# Fitting a minibinder to an acyl carrier protein

How can a small helical protein cover a surface where oily side chains lie beside charged and polar ones? Burying hydrocarbon is generally favorable, but a polar group stripped of water needs a new partner. This site on the acyl carrier protein of Arsenophonus poses that problem to a 79-residue minibinder.

Target sequence: MINNIIAKSFNLSIAEISAEMHLIYDCMADSLMLIDLFIELENYYQINFTRKDIENIETVGDIYNFLGLSELVLNKKN

Starting binder: SLARLRVLKGILKRLKVRLDALPVGPEDAAELAELRAYADRVFAPDPDADSAEALALVDEEMVKRATTFVTIIVLENNN

Modelled complex:
């Protein structure tokens, strides 16, 4: 689910996504791709990322940890 | 590797366009100025150069700082 959003934003396949990938260095994301990703996540999860949140998110795994993916996603989405 | 630096230089080139036009408040002016100055240094010799010497100007941490900064400012303006 979350990996679909990430893969779409970066034009990667879902199979290419792993937690240790750095959003910039490994996914080769530029600022437009990151902006699109964060907006999609804000809309999907009904949250607002703060400046500190964005500074602390560097890898795909950091996104998972911030969102508490498996539990938060299941509880919020219904 | 040189291939990685070449990709990062491409990312920085797109960031430079955004940095040059980015409206910020006074609390962000110093960081913007530093990032602009860095991008100018990378591209001043020859924007299209991809020799080992030219690519050595590209700093992964500075590309990360610039990317993070632009992302933050645009998201704040969107919210």
């Amino acid at each position: 689910m979350i990996n679909n959003i990430i893969a779409k934003s970066f034009n990667l396949s879902i199979a290419e996504i792993s937690a240790e990938m750095h959003l910039i260095y490994d996914c080769m994301a530029d600022s437009l791709m990151l902006i699109d990703l964060f907006i999609e996540l804000e809309n999907y999860y009904q949250i607002n990322f703060t400046r500190k949140d964005i500074e602390n998110i560097e890898t795909v795994g950091d996104i998972y940890n911030f969102l508490g993916l498996s539990e938060l996603v299941l509880n919020k989405k219904n | 590797s040189l291939a990685r630096l070449r990709v990062l230089k491409g990312i920085l080139k797109r960031l430079k366009v955004r940095l040059d036009a980015l409206p910020v408040g006074p609390e962000d002016a110093a960081e913007l100025a530093e990032l602009r100055a860095y991008a100018d240094r990378v591209f001043a010799p020859d924007p299209d150069a991809d020799s080992a010497e030219a690519l050595a100007l590209v700093d992964e941490e500075m590309v990360k700082r610039a990317t993070t900064f632009v992302t933050i400012i645009v998201l704040e303006n969107n919210n």

All structures and binding effects described here are computed, and none is measured.

The binder meets the target mainly through helices 1 and 4. Each mutant is made from, and compared with, the best design so far.

## Helix 1 and the target's loop

What does V7G, in binder helix 1, do?

Prediction: Binding is predicted to be stronger, and the replacement is kept. Val7 rests against the target's Met28, which glycine only grazes. Binder Leu8 now reaches Met28, so removing a side chain may let its neighbor settle closer.

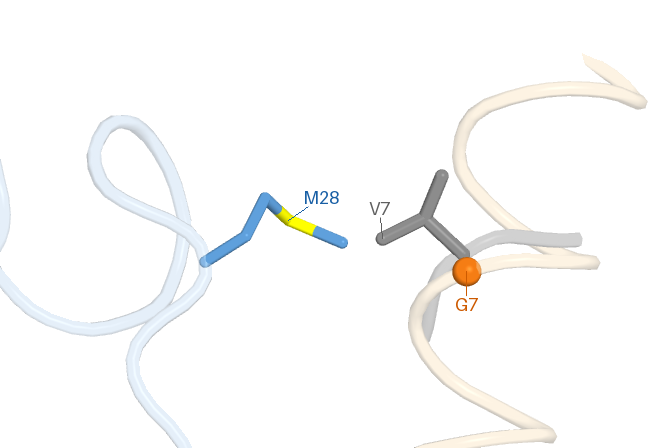
V7G beside target Met28, with the old side chain gray, the new residue orange and the target blue. These views use one predicted model apiece and draw its polar contacts as dashes; some don't hold up in repeat predictions, and the text doesn't count them.

How does L8F+L15V+E76Q, spanning helices 1 and 4, fare?

Prediction: This mutant has stronger predicted binding, and all three replacements carry forward. Phe8 extends leucine's contact with target Met28 to Ile24 and Tyr25. Val15, like leucine, hardly reaches target Ser31, while Gln76 trades a salt bridge with target Arg51 for a hydrogen bond and close contact. Other contacts shift, including the loss of binder Arg4's salt bridge to target Asp26. Broader coverage by the aromatic ring is a plausible benefit, but no replacement is tested alone.

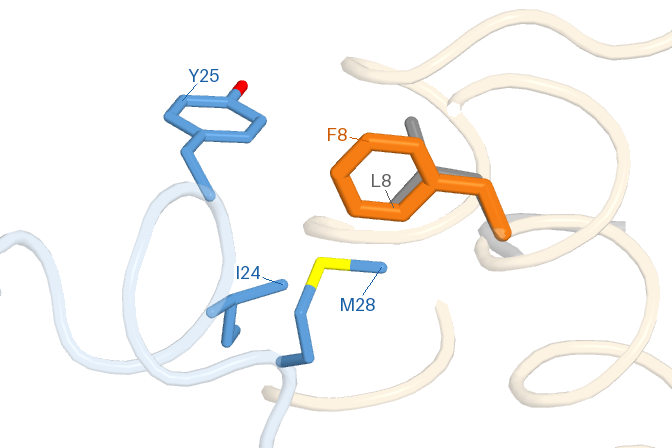
L8F with target Ile24, Tyr25 and Met28.

## Along helix 4

Does shortening a side chain with I73V matter?

Prediction: Modelled binding is about the same, so Ile73 stays. It only brushes the target's Arg51, and valine makes no lasting contact, so there seems little to lose.

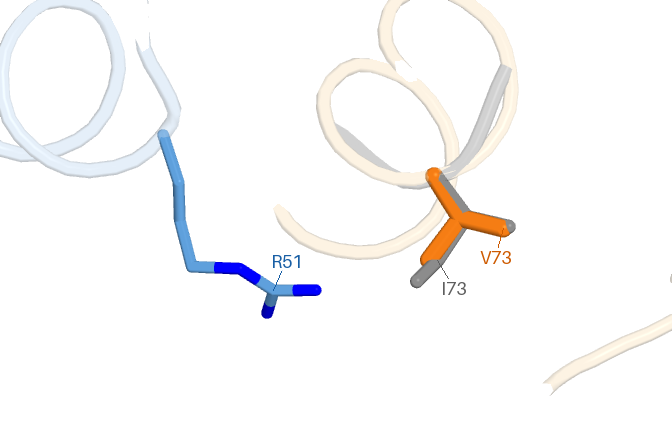
I73V near target Arg51.

What follows from K64W+T67Q+N79S?

Prediction: Computed binding is far weaker, and the mutant is dropped. Beforehand, binder Lys64 pairs with target Glu58, Thr67 lies against target Ile24, Asp30 and Ser31, and the terminal Asn79 scarcely meets the target. The mutant cannot be placed reliably, leaving its contacts unknown. Larger side chains at 64 and 67 may crowd the interface, though no single replacement can be blamed.

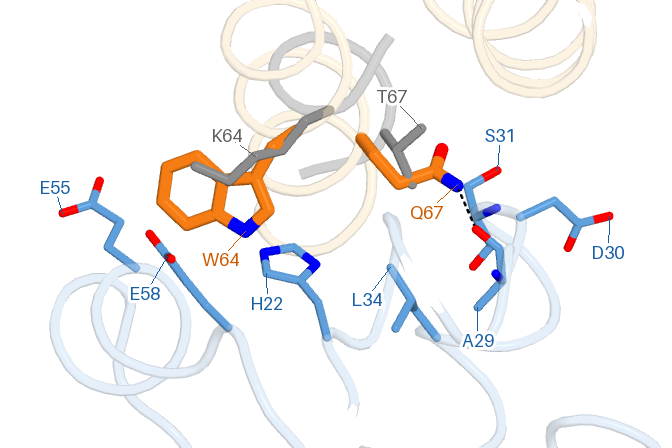
K64W and T67Q among target residues including His22, Asp30, Ser31 and Glu58.

And K64Q by itself?

Prediction: Weaker binding is expected, so Lys64 remains. Lysine lies along the target's His22, Ile24 and Tyr25 and offers its positive charge to Glu58. Neutral glutamine retains only Ile24 and Tyr25, suggesting a cost for losing the salt bridge without gaining another polar bond.

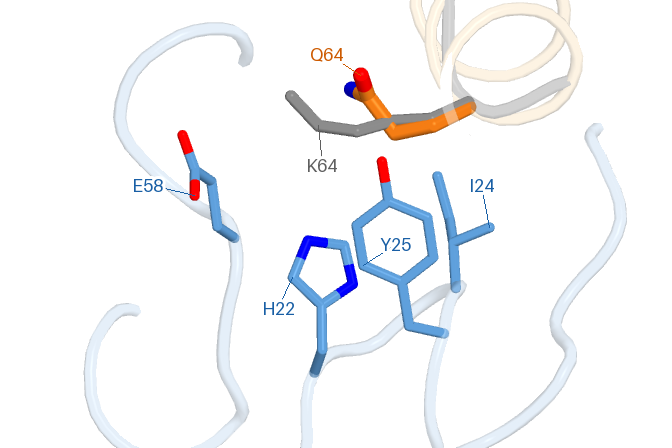
K64Q with target His22, Ile24, Tyr25 and Glu58.

What happens when I72T introduces a smaller, more polar residue?

Prediction: Little changes in predicted binding, and Ile72 is retained. Isoleucine touches the target's Arg51, Ile54 and Glu55, whereas threonine reaches only Arg51. The lost contacts apparently contribute little.

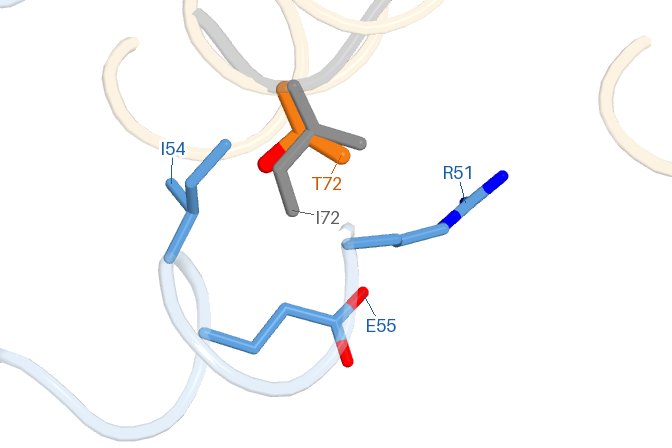
I72T with target Arg51, Ile54 and Glu55.

## Around target Ser31 and Tyr25

What is the effect of V15E, which puts an acid on helix 1?

Prediction: Predicted binding becomes stronger, and Glu15 joins the best design so far. Valine hardly reaches the target's Ser31, but glutamate rests against it and hydrogen bonds to both its backbone and its side chain. Binder Arg18 also gains a salt bridge to target Asp30 and a hydrogen bond to Ser31. The carboxylate probably helps organize a polar network that valine cannot join.

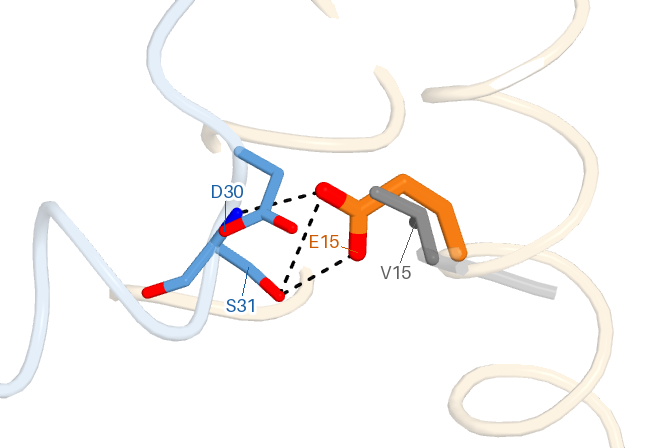
V15E beside target Asp30 and Ser31.

How does T67V, exchanging a hydroxyl for a methyl on helix 4, compare?

Prediction: Computed binding is essentially unchanged, and Thr67 stays. The two side chains are similar in shape and both meet target Ile24, Asp30 and Ser31, so the hydroxyl appears dispensable.

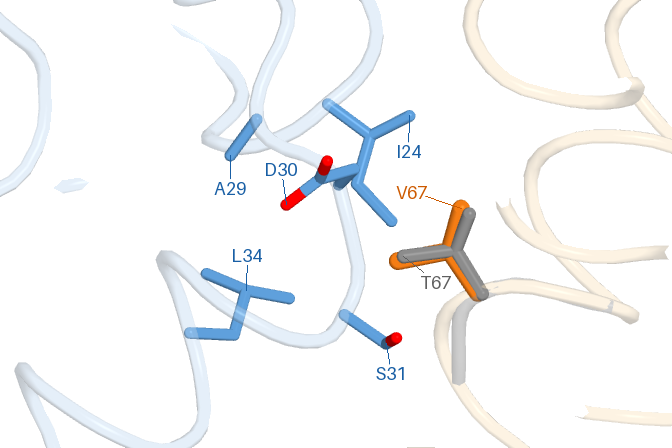
T67V with target Ile24, Ala29, Asp30, Ser31 and Leu34.

What does R4I do near the start of helix 1?

Prediction: It leaves modelled binding about level and is not adopted. Arg4 hydrogen bonds to the backbone of target Tyr25, while isoleucine merely skims Met28. Water may satisfy that backbone nearly as well as arginine does.

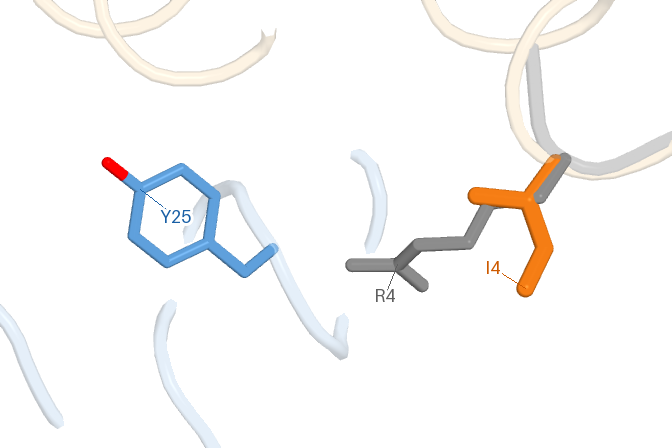
R4I near target Tyr25.

How does K64H, placing a polar ring on helix 4, fare?

Prediction: Similar binding is expected, so Lys64 remains. Like glutamine, histidine keeps target Ile24 and Tyr25 and loses His22 and the Glu58 salt bridge. It also hydrogen bonds to Tyr25, which may supply the compensation that glutamine lacks.

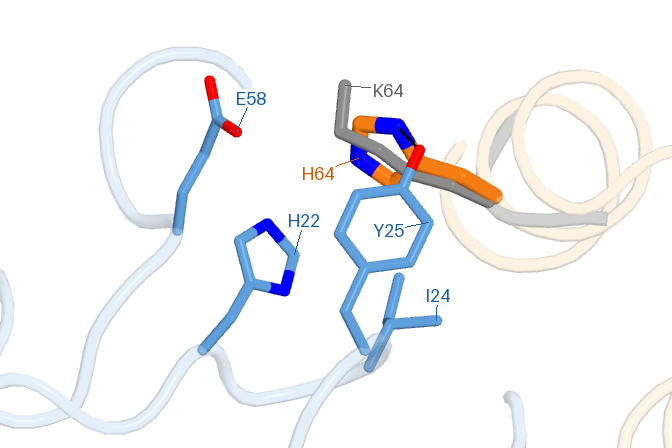
K64H with target His22, Ile24, Tyr25 and Glu58.

What if T67S removes the methyl and keeps the hydroxyl?

Prediction: Binding holds about steady in the model, and Thr67 stays. Serine only grazes target Ile24, Asp30 and Ser31, where threonine fits closely. Taken with valine, this suggests that several small residues suit the position.

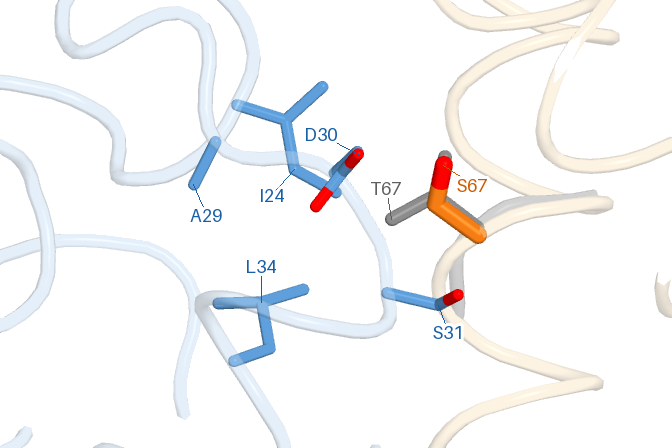
T67S with target Ile24, Ala29, Asp30, Ser31 and Leu34.

## The target's hydrophobic patch and Asp30

What comes of E15Y+T71Q+L75E, across helices 1 and 4?

Prediction: Far weaker binding is predicted, and the mutant is set aside. In the best design so far, Thr71 and Leu75 together cover target Leu34, Ile35, Phe38, Ile39 and Ile54, while Glu15 bonds to target Ser31. No dependable arrangement emerges for the mutant. Pressing an amide and a charge against oily residues could be costly, as could disrupting the Ser31 network, but these effects cannot be separated.

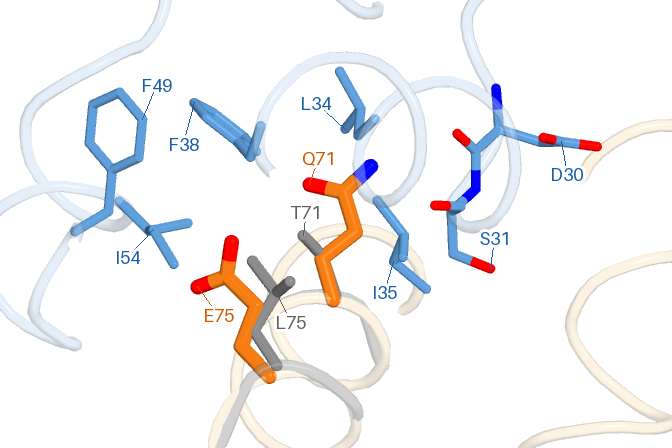
T71Q and L75E, laid onto the earlier design's pose, with target residues including Leu34, Ile35, Phe38 and Ile54.

Does R14Y, on helix 1, change anything?

Prediction: Modelled binding is weaker, so Arg14 is kept. Its salt bridge to target Asp30 gives way to a glancing contact from tyrosine, and binder Arg18 loses its bridge to Asp30 too. Leaving that acid without a positive partner is the likely cost.

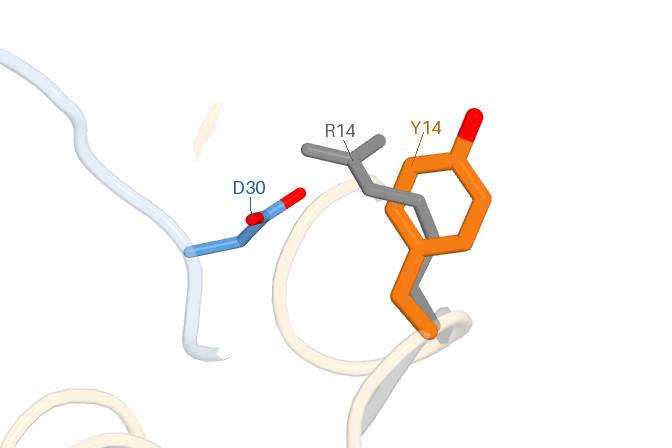
R14Y beside target Asp30.

What does the larger side chain of L75Y bring to helix 4?

Prediction: There is no clear change in computed binding, and Leu75 stays. Tyrosine keeps target Phe38, Ile39 and Ile54, exchanges Ile35 for Phe49, and hydrogen bonds to Glu42 and the Phe49 backbone. Meanwhile binder Thr71 loses target Leu34, and Gln76 loses its bond to target Arg51. Gains and losses may cancel.

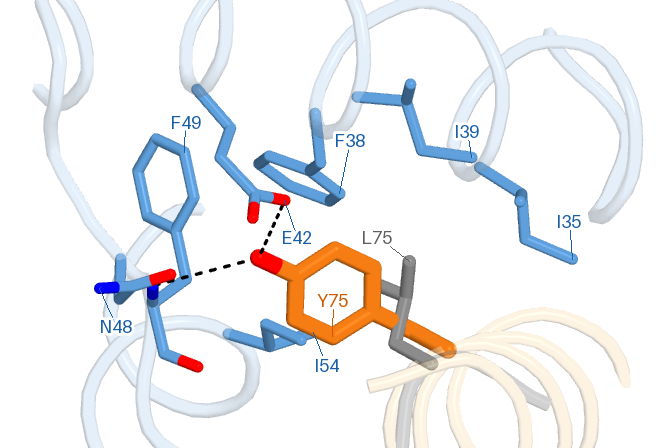
L75Y among target residues including Phe38, Ile39, Glu42, Phe49 and Ile54.

How does R18I, a turn beyond binder Arg14, compare?

Prediction: Expected binding is much the same, and Arg18 remains. Isoleucine still touches target Leu32 but gives up the salt bridge to Asp30 and the hydrogen bond to Ser31. With binder Arg14 and Glu15 serving those partners, Arg18's polar bonds may be redundant.

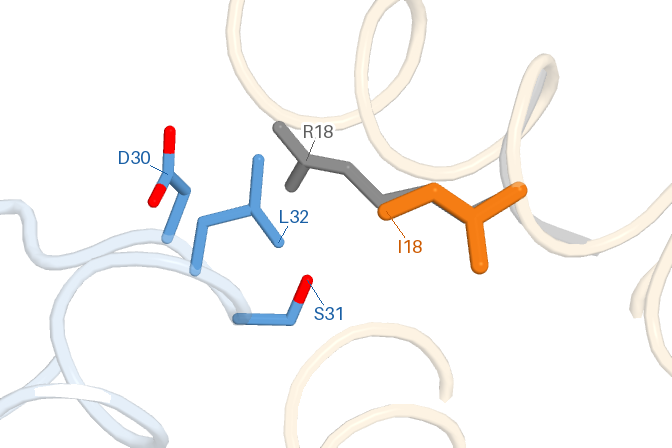
R18I with target Asp30, Ser31 and Leu32.

## The flanks of the helix 4 contact

What happens with E60P?

Prediction: Predicted binding scarcely moves, and Glu60 stays. Both residues lie against target Tyr25, though binder Lys64 sits less snugly against target Glu58 in the mutant. Proline often disturbs helices, and the contacts do not explain why it is tolerated here.

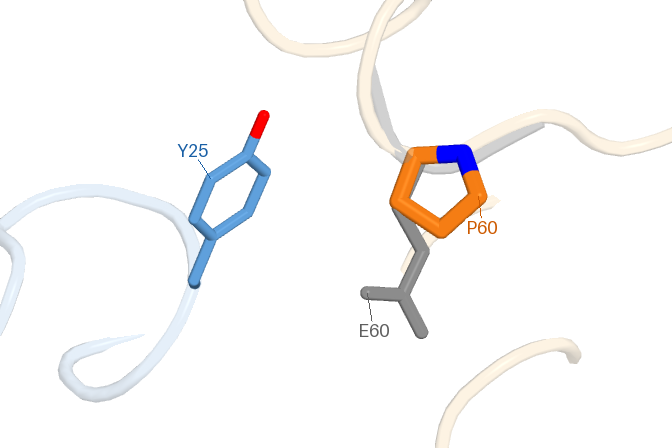
E60P beside target Tyr25.

What about reversing the charge with E60K?

Prediction: The model again gives comparable binding, so Glu60 remains. Lysine preserves the contact with target Tyr25. Binder Glu61 gains a hydrogen bond to that tyrosine, while binder Phe8 loses target Ile24. Since acidic, neutral and basic residues perform alike, charge at 60 seems unimportant.

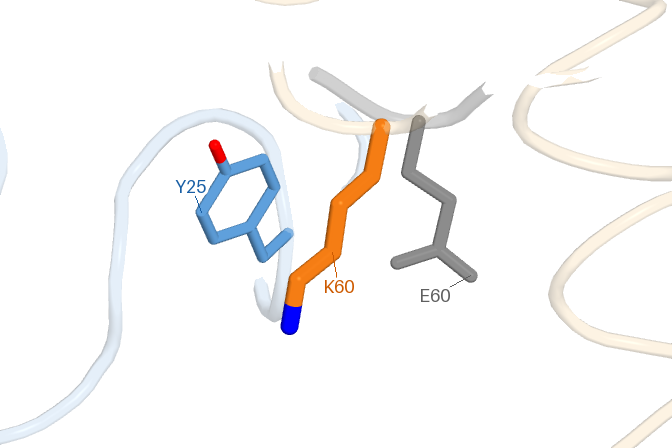
E60K beside target Tyr25.

What does Q76W, exchanging an amide for a bulky ring, do?

Prediction: It makes computed binding weaker, and Gln76 is retained. Tryptophan leans on target Arg51 without glutamine's hydrogen bond. Binder Lys64 and Thr71 also lose close packing with target Glu58 and Leu34, respectively. L75Y loses the same hydrogen bond without a net penalty, so bulk or a lack of compensating bonds may matter here.

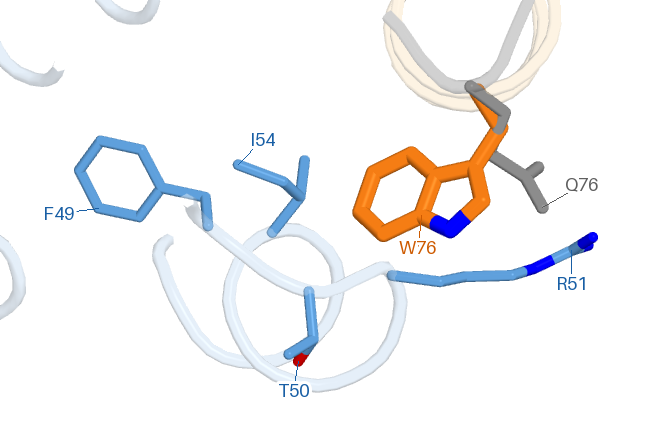
Q76W with target Phe49, Thr50, Arg51 and Ile54.

## The whole interface

The best design overall carries V7G+L8F+L15E+E76Q. Its predicted binding is far stronger than the start's, and its interface is modelled with confidence.

Final binder: SLARLRGFKGILKREKVRLDALPVGPEDAAELAELRAYADRVFAPDPDADSAEALALVDEEMVKRATTFVTIIVLQNNN

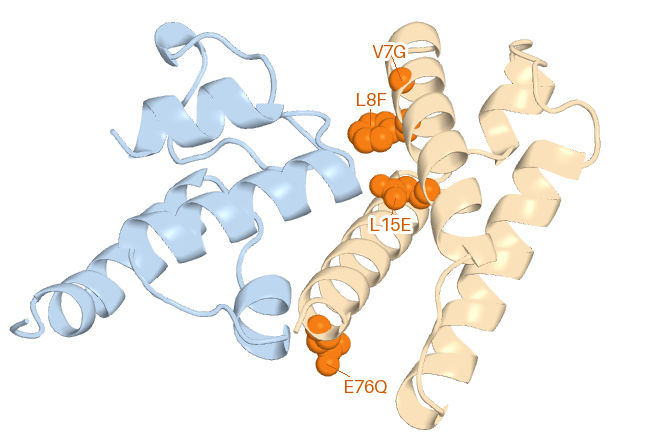
The final complex, with the target pale blue, the binder pale orange and side chains that differ from the start as orange spheres.

On binder helix 1, the predictions favor glycine over valine at 7, glutamate at 15 to hydrogen bond with target Ser31, and arginine at 14 to pair with target Asp30. Binder Phe8 and Ile11 give hydrophobic cover around target Met28, although neither contribution is isolated.

On helix 4, they favor a residue at 64 that makes a polar bond to the target, as lysine and histidine do, and glutamine over tryptophan at 76, facing target Arg51. In the best design, binder Thr71, Val74 and Leu75 cover the target's oily patch around Ile35 and Phe38, and tyrosine also serves at 75. Small residues suit 67, while positions 4, 18, 60, 72 and 73 each tolerate the single replacements tried.

The predictions argue against leaving target Asp30 unpaired or placing glutamine at binder position 64. Less certainly, since the evidence comes from combined replacements, they also discourage added bulk at 64 and 67 together, and strongly polar or charged side chains over the hydrophobic patch.